Nanobody design against a hotdog fold thioesterase from Bacteroidota

Target, a hotdog fold thioesterase from Bacteroidota (possibly one domain of it): MSKARKVYESMMENDFCSQWLRINPILIEEGHCILEMEVRKEMLNGFGTLHGGMAYSLADSALAFASNSYGRISPLINGNMSYAKGAKLGDTLRAEAKVISLGNKKADIDVTITCVGHEEPFYFFRGTVYRTSKEHDV

Starting nanobody, numbered sequentially along the chain: QVQLVESGGGLVRPGGSLRLSCAASGSISRINIMGWYRQAPGKQRELVARILENGNANYADSVKGRFTISRDNAKNAVYLQMNSLKPEDTAVYYCNAEVLGRDSRNYWGQGTQVTVSS

Co-folded model of the target and the binder:
């Protein structure tokens, strides 16, 4: 089992938010994470599309697993999300997170969320993590 | 490279059944997702069903309860059991394989015709 996978499983153990989202880990690698999630009724806003906070939470989880995959505990310190399209009930979303810059103290991550069966991305997210000196216990 | 060969298409009457098969060959790395798409004349290609390595599957709403997807990971094969076929199911059915990584790749079969008609 890779270090990236061990860190993912350790983080997921008590990540009740990610568990509630019912995310599926499709790819868990160093600096690179792909998750999938089905849009459920309780995730919808009043217009019948995926609540913006739910899309944000999916991106945040994907970013966390990609950024922490190197072993250091790395909390999010800045994030920005663009909502280009709204996902609907029953859609399967794919969040792909890639570390695009890895420094000693900080890393930057891009997350793109697409919908299975559609070509254009629905959501874009860019975040920065602080890379602490503490390691995940794995 | 991965090559996909579909089989099992044909002409069937409404209410009938067909079973599609697709086998992957070539320089095969891990195939993360296999699936079936279809395209009717004048329409865009649409997802019918897909299945992950662990057996989790997703279905288009129009086929839920009538179609069942399965895969054999050892053979790199995917199957689509189509029951209670309707004229609306008439299309070319394409096998798809997705290999994920730094440069994710999608491979497509040549397609097999399914025609549901009296």
């Amino acid at each position: 089992m890779s270090k990236a996978r061990k860190v993912y499983e350790s983080m997921m153990e008590n990540d009740f938010c990610s568990q509630w989202l019912r995310i599926n880990p499709i790819l868990i690698e160093e600096g690179h994470c792909i998750l999938e999630m089905e849009v459920r009724k309780e995730m919808l806003n009043g217009f019948g599309t995926l609540h913006g906070g739910m899309a944000y939470s999916l991106a945040d989880s994907a970013l966390a697993f990609a950024s922490n995959s190197y072993g250091r505990i790395s909390p999010l310190i800045n994030g920005n999300m663009s909502y280009a399209k709204g996902a609907k009930l029953g859609d399967t979303l794919r969040a792909e997170a890639k570390v695009i810059s890895l420094g000693n103290k900080k890393a930057d991550i891009d997350v793109t969320i697409t919908c299975v069966g559609h070509e254009e991305p629905f959501y874009f997210f860019r975040g920065t993590v602080y890379r602490t000196s503490k390691e995940h216990d794995v | 490279q991965v090559q996909l060969v579909e089989s099992g298409g044909g002409l069937v009457r409404p209410g009938g059944s067909l079973r599609l098969s697709c086998a992957a060959s070539g320089s095969i790395s891990r195939i993360n997702i296999m699936g079936w798409y279809r395209q009717a004349p004048g329409k865009q290609r649409e997802l019918v069903a897909r299945i992950l390595e662990n057996g989790n599957a997703n279905y288009a709403d129009s086929v839920k309860g009538r179609f069942t997807i399965s895969r054999d990971n050892a053979k790199n094969a995917v199957y689509l059991q189509m029951n209670s076929l309707k004229p609306e199911d008439t299309a070319v059915y394409y096998c798809n394989a997705e290999v994920l990584g730094r440069d994710s790749r999608n491979y497509w079969g040549q397609g097999t015709q399914v025609t549901v008609s009296s």

The structures, contacts and outcomes described here were all computed; none was measured.

1. Round 1 made the double edit R50Q/E98Q, which swapped two charged side chains for neutral ones of similar shape. In the starting design, the first baseline, Arg50 in CDR2 formed a salt bridge with the target's Glu36 and packed against the target's Val116, although it also sat close to the like-charged Arg94 of the target. Glu98 in CDR3 formed a salt bridge with that same Arg94. The double edit ranked far lower than the baseline, which stayed as it was. The model could not settle on a reliable pose, so there are no new contacts to read. The likely reason is charge: glutamine can hydrogen-bond, but it cannot replace either salt bridge. Since the two edits came together, the loss cannot be divided between them.

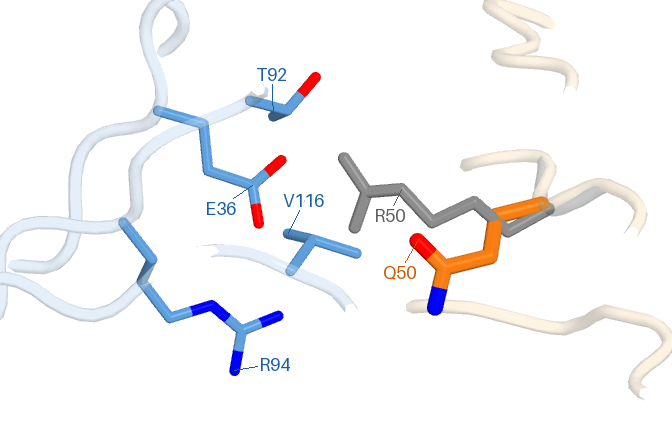
Close-up of R50Q laid onto the earlier design's pose, with the old side chain in gray, the new one in orange and the target's Glu36, Thr92, Arg94 and Val116 in blue. The close-ups each come from a single predicted structure, whose polar contacts are dashed; a bond that most other predictions lack is treated as absent in the text.

2. Round 2 combined N58L/E98L/R102S. Asn58, in CDR2, made only slight contact with the target's Thr92. Glu98 held its salt bridge to the target's Arg94, and Arg102, in CDR3, lightly touched the target's His32 and Lys98. The triple edit was predicted to weaken binding greatly, and the baseline was kept. Again no dependable pose emerged. Leucine at 98 has no charge to offer Arg94, which is a plausible cause, though the edits at 58 and 102 may have contributed.

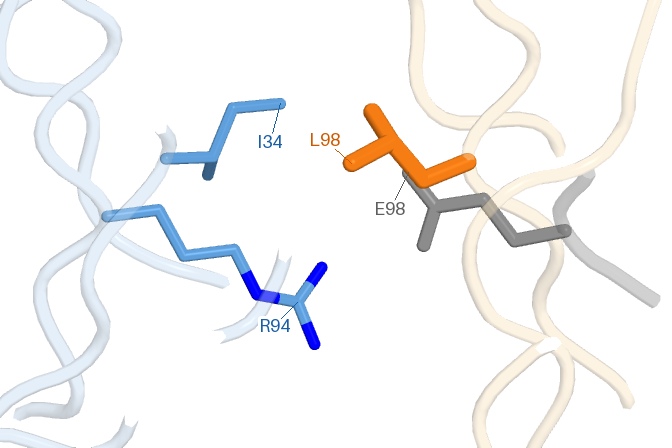
Close-up of E98L, with the target's Ile34 and Arg94.

3. Round 3 brought in three aromatic residues, L52Y/E98W/R102Y. Leu52 in CDR2 packed against the target's Ile26, Glu98 paired with the target's Arg94, and Arg102 had its slight contacts with the target's His32 and Lys98. The modelled interaction became far weaker, so none of these edits was carried forward. The prediction gave no trustworthy placement for the new side chains. One possible reason is bulk, since two of the three replacements are larger than the residues they displaced, but the round does not show which edit did the harm.

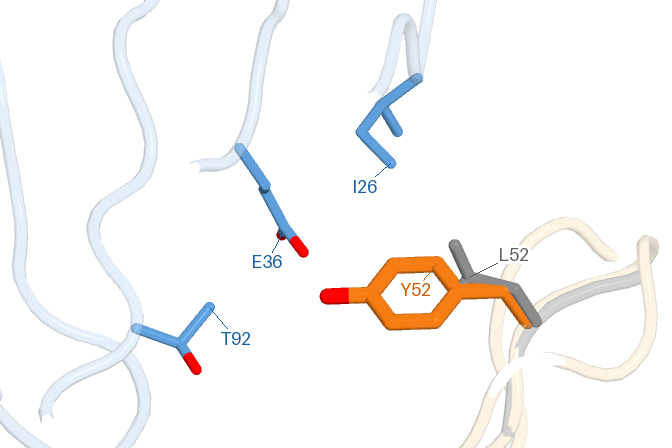
Close-up of L52Y laid onto the earlier design's pose, with the target's Ile26, Glu36 and Thr92.

4. Round 4 tested I33F/N58E/E98Y, still on the starting design. Ile33, in CDR1, lightly touched the target's Arg94, Asn58 lightly touched the target's Thr92, and Glu98 formed the salt bridge with Arg94. This variant ranked about level with the baseline, which was retained. The pose shifted. Phe33 packed against the target's Ile26 and Arg94, Glu58 hydrogen-bonded to the target's Asn24, and Tyr98 packed against Arg94. Elsewhere, Arg30 gained a salt bridge with the target's Glu29, Asn32 a hydrogen bond to the backbone of Ile26, and the backbone of Gly101 a hydrogen bond to the target's Lys98, while Leu100 lost its packing on the target's Ile34. The new contacts probably offset the lost salt bridge, as an aromatic ring can still pack against an arginine.

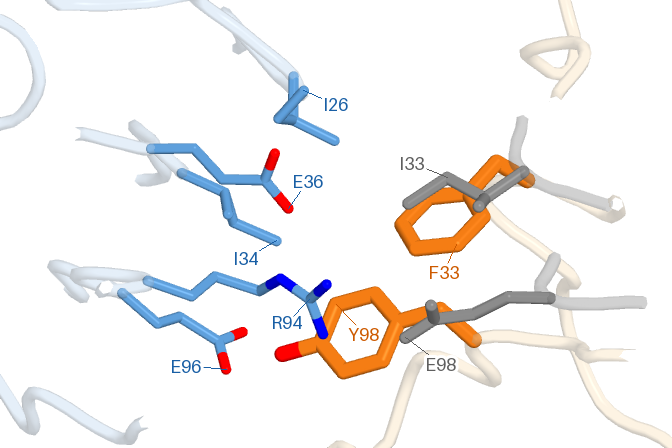
Close-up of I33F and E98Y, with the target's Ile26, Ile34, Glu36, Arg94 and Glu96.

5. Round 5 paired N56Y/G101F. Asn56 in CDR2 made slight contact with the target's Asn24, and Gly101 in CDR3 did the same with the target's Leu27 and His32. The pair was predicted to diminish binding severely, leaving the baseline in place. No pose was reliable enough to give contacts. Gly101 has no side chain, so a large phenylalanine there may have been hard to fit beside the target, but this round alone cannot separate it from N56Y.

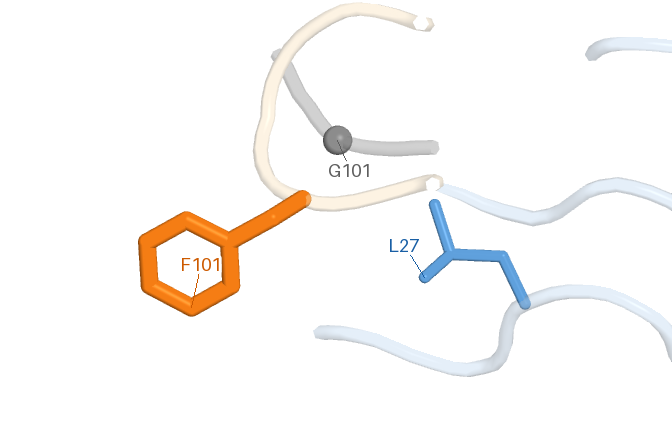
Close-up of G101F, with the target's Leu27.

6. Round 6 paired N56Y/L100F. Asn56 again started from its slight contact with the target's Asn24, while Leu100 in CDR3 packed against the target's Ile34. This design ranked higher than the baseline and replaced it, so Tyr56 and Phe100 were carried forward. Tyr56 packed against Asn24 and hydrogen-bonded to the target's Glu38. Phe100 packed against the target's Ile26, Leu27, Ile34 and Arg94. Asn32 gained a hydrogen bond to the backbone of Ile26, Ile33 packed against Ile26, and Leu52 packed against Asn24. The larger aromatic side chain at 100 probably helped by covering more of the target's greasy surface. N56Y had also been present in round 5, which casts some suspicion on G101F there.

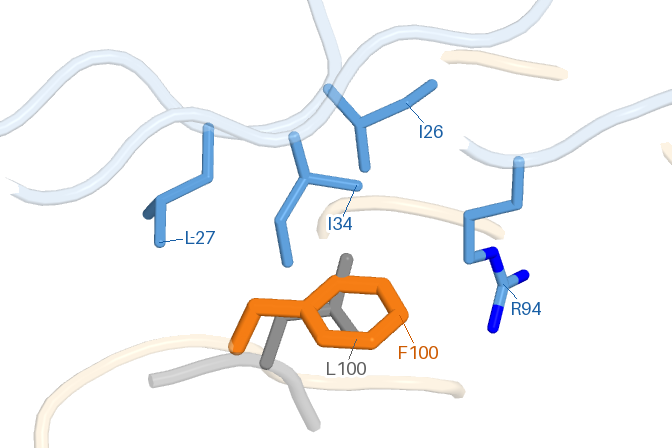
Close-up of L100F, with the target's Ile26, Leu27, Ile34 and Arg94.

7. Round 7 applied N32E/E53W/F100M to the new baseline. Asn32 in CDR1 hydrogen-bonded to the backbone of the target's Ile26, Glu53 in CDR2 had no lasting contact with the target, and Phe100 packed against the target's Ile26, Leu27, Ile34 and Arg94. The variant ranked lower, and the baseline held. Glu32 kept only a slight contact with Ile26, Trp53 found no lasting contact, and Met100 packed against Ile26 alone. Ile33 also lost its packing on Ile26. The shrunken contact at 100 is a likely contributor, since methionine lacks the aromatic ring, but the lost hydrogen bond at 32 may matter as well.

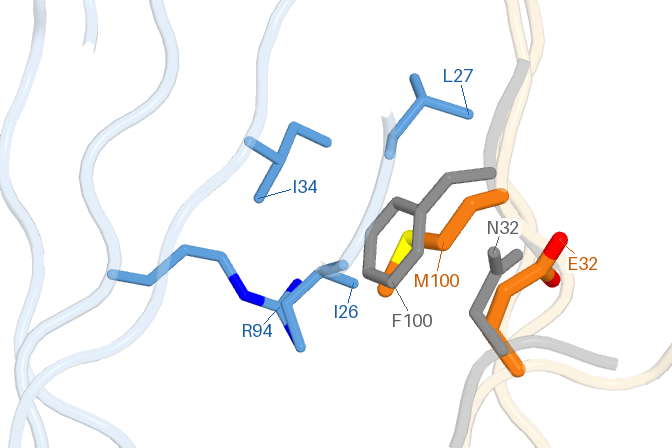
Close-up of F100M and N32E, with the target's Ile26, Leu27, Ile34 and Arg94.

8. Round 8 combined R50Y/E98L/F100Y. Arg50 held its salt bridge with the target's Glu36 and packed against Val116, Glu98 held its salt bridge with the target's Arg94, and Phe100 packed against the target's Ile26, Leu27, Ile34 and Arg94. The modelled interaction got far weaker, and the edits were dropped. No confident placement was available. Two charged partners were removed at once, which probably left Glu36 and Arg94 without their salt bridges. The share due to F100Y is unknown.

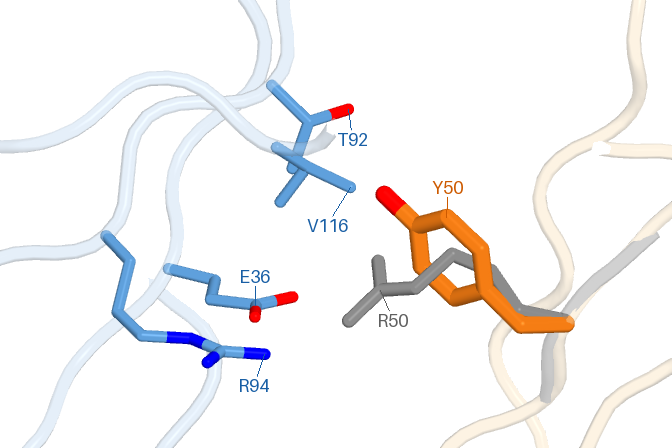
Close-up of R50Y laid onto the earlier design's pose, with the target's Glu36, Thr92, Arg94 and Val116.

9. Round 9 tried I33V/R50Y/N58S. Ile33 packed against the target's Ile26, Arg50 made its salt bridge with Glu36 and its packing on Val116, and Asn58 lightly touched the target's Glu38 and Thr92. The result ranked far below the baseline, which did not change. As before, the model was unsure where the variant would sit. Tyrosine carries no positive charge to pair with Glu36, and that is the simplest explanation, though the smaller side chains at 33 and 58 could have added to the loss.

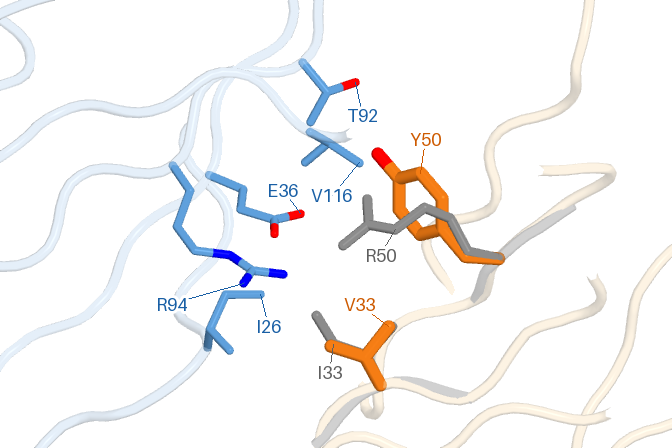
Close-up of R50Y and I33V laid onto the earlier design's pose, with the target's Ile26, Glu36, Thr92, Arg94 and Val116.

10. Round 10 made E53D/E98V/F100Y. Glu53 had no lasting contact with the target, Glu98 paired with the target's Arg94, and Phe100 packed against Ile26, Leu27, Ile34 and Arg94. Binding was predicted to be much weaker, and the baseline stood. The contacts could not be read, for want of a dependable pose. Valine at 98 removes the negative charge that faced Arg94, a probable cause. Tyrosine at 100 adds a polar group near a mostly greasy patch and cannot be cleared of blame.

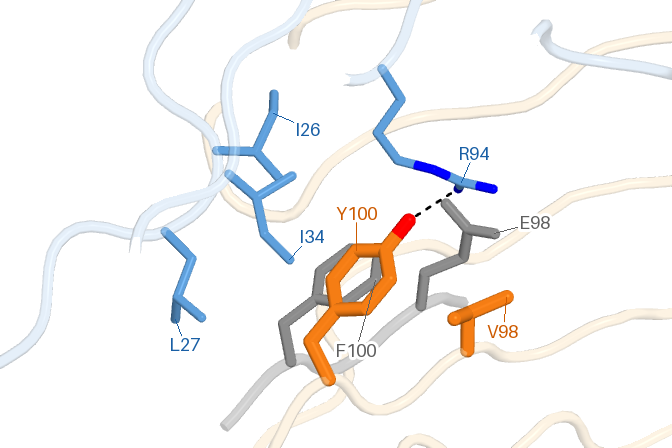
Close-up of F100Y and E98V, with the target's Ile26, Leu27, Ile34 and Arg94.

11. Round 11 combined N54S/N58D/G101P. Asn54 in CDR2 hydrogen-bonded to the target's Asn24, Asn58 lightly touched the target's Glu38 and Thr92, and Gly101 lightly touched the target's Leu27, Glu29 and His32. The variant ranked far lower and was set aside. No reliable pose was found. Asp58 would put a negative charge near the target's Glu38, which may repel it. Glu58 was tolerated in round 4, but there the pose had shifted and it met Asn24 instead.

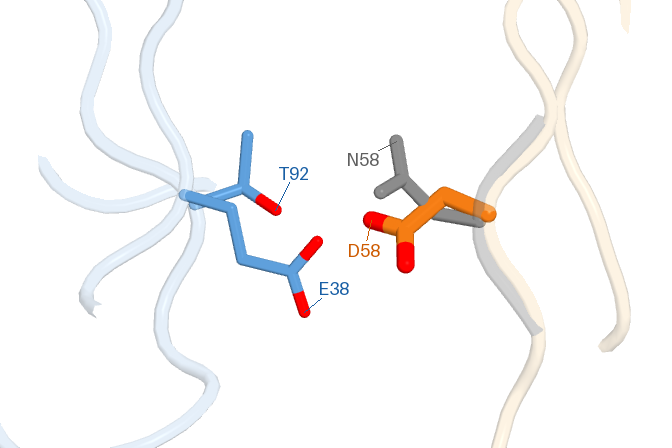
Close-up of N58D laid onto the earlier design's pose, with the target's Glu38 and Thr92.

12. Round 12 made I31N/Y56F/A57P. Ile31 in CDR1 and Ala57 in CDR2 had no lasting contact with the target, while Tyr56 packed against the target's Asn24 and hydrogen-bonded to its Glu38. The triple edit was predicted to strengthen binding and became the baseline, carrying Asn31, Phe56 and Pro57 forward. Asn31 packed against the target's Leu27, and Phe56 packed against Glu38. Pro57 touched nothing lasting. Asn58 gained a hydrogen bond to Glu38, while Asn32 lost its bond to the backbone of Ile26. With contacts both won and lost, the interface does not clearly explain the gain.

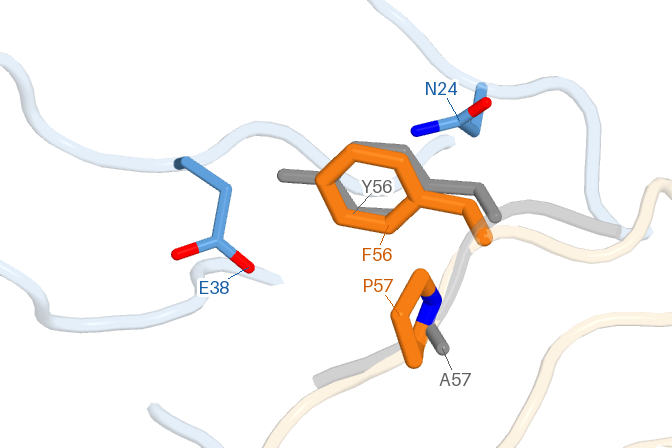
Close-up of Y56F and A57P, with the target's Asn24 and Glu38.

13. Round 13 tested F100L/G101S. Phe100 now packed against the target's Ile26, Leu27 and Arg94, and Gly101 lightly touched Leu27 and His32. The pair ranked far lower, so the baseline kept Phe100 and Gly101. Leu100 packed against Ile26 only, and Ser101 made slight contact with Leu27, Glu29 and His32. Leu47 gained packing on the target's Gly117, and Arg102 a hydrogen bond to the backbone of the target's Glu30, but Asn31 lost its packing on Leu27, Ile33 on Ile26, and Leu52 on Asn24. The smaller, non-aromatic side chain at 100 probably gave up useful contact, though G101S may share the blame.

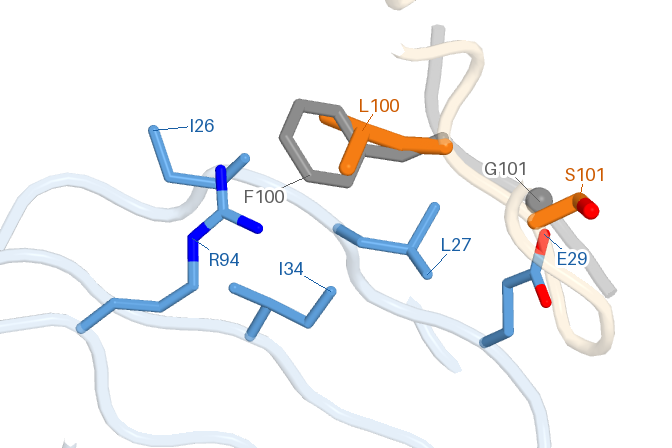
Close-up of F100L and G101S, with the target's Ile26, Leu27, Glu29, Ile34 and Arg94.

14. Round 14 combined L52P/N54E/S104R. Leu52 packed against the target's Asn24 and Ile26, Asn54 hydrogen-bonded to Asn24, and Ser104 in CDR3 had no lasting contact. The modelled interaction got stronger, and Pro52, Glu54 and Arg104 entered the baseline. Pro52 kept the packing on Asn24 and Ile26. Glu54 formed a salt bridge with the target's Arg5 and packed against Pro25, while Arg104 formed one with the target's Glu96. Phe56 moved its packing from Glu38 to Arg22 and gained a hydrogen bond from its backbone to Asn24, and Asn58 packed against Thr92. The two new pairs of opposite charge are the likeliest source of the gain, though their separate shares are unknown.

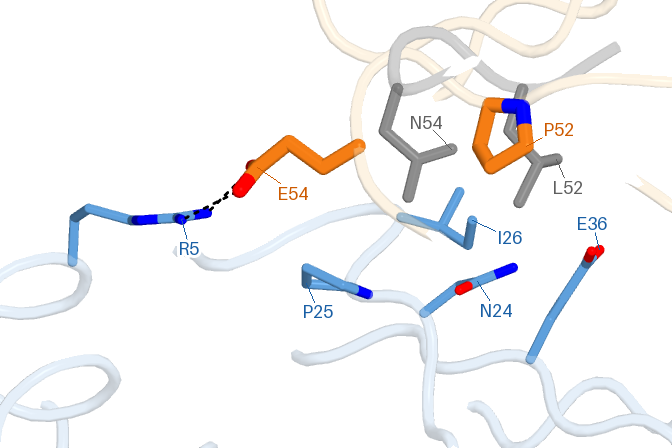
Close-up of L52P and N54E, with the target's Arg5, Asn24, Pro25, Ile26 and Glu36.

15. Round 15 made R50S/R104G. Arg50 held its salt bridge with the target's Glu36 and packed against Val116, still near the like-charged Arg94, and Arg104 held its salt bridge with the target's Glu96. The double edit ranked far lower, and the baseline was unchanged. Neither Ser50 nor Gly104 made a lasting contact, and Asn58 lost its hydrogen bond to Glu38. Losing two salt bridges at once is the probable reason, with the balance between them unresolved.

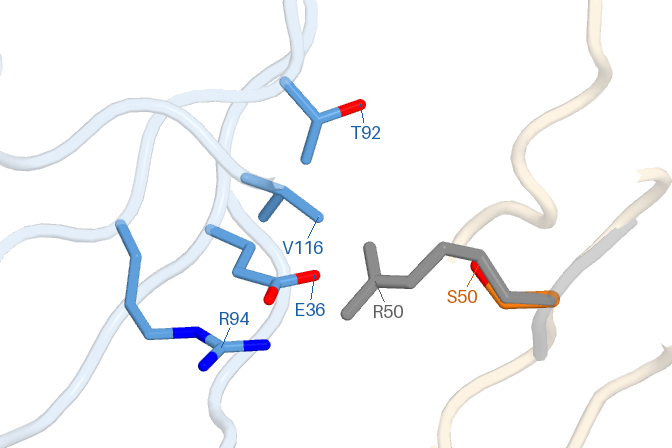
Close-up of R50S, with the target's Glu36, Thr92, Arg94 and Val116.

The best design overall was the one from round 14, which ranked far higher than the starting nanobody: QVQLVESGGGLVRPGGSLRLSCAASGSISRNNIMGWYRQAPGKQRELVARIPEEGFPNYADSVKGRFTISRDNAKNAVYLQMNSLKPEDTAVYYCNAEVFGRDRRNYWGQGTQVTVSS

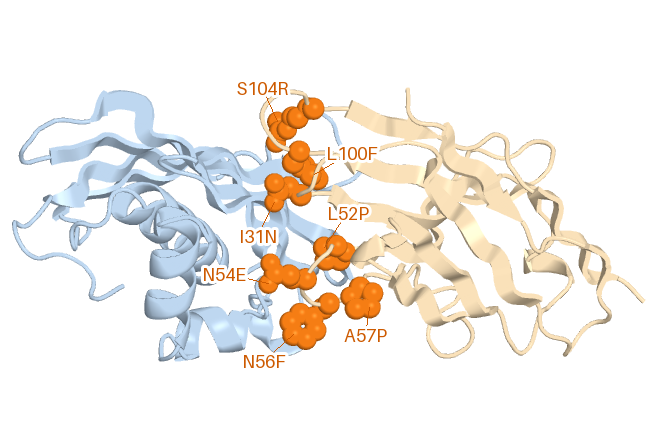
The whole final complex, with the target in pale blue, the binder in pale orange and the side chains that differ from the start as orange spheres.

What this target wants from a binder, as far as these predictions go, is a greasy center framed by well-matched charges. Position 100 carries the center. The predictions favor phenylalanine there, packed against the target's Ile26, Ile34 and Arg94; leucine, methionine and tyrosine all appeared in lower-ranked variants, though always beside other edits. Ile33 and Pro52 add packing on Ile26, and Asn31 packs against Leu27.

Around that center, the predictions favor a positive side chain at 50 to meet Glu36. Glutamine, tyrosine and serine there all came with large predicted losses, never tested alone. A negative side chain at 98 suits Arg94. Glutamine, leucine, tryptophan and valine fared badly in combinations, while tyrosine held level once, in a shifted pose. Glu54 facing Arg5 and Arg104 facing Glu96 extend the same pattern, and the framework residue Lys64 pairs with Glu38. Asn58 hydrogen-bonds to Glu38 and Thr92, and no replacement tried there was part of an improvement.

The predictions advise against removing charge at 50 or 98, and against shrinking or adding polarity to the side chain at 100. They also favor leaving Gly101 alone, since phenylalanine, proline and serine each appeared in variants that ranked far lower. Because nearly every edit traveled with others, these are leanings to test one at a time.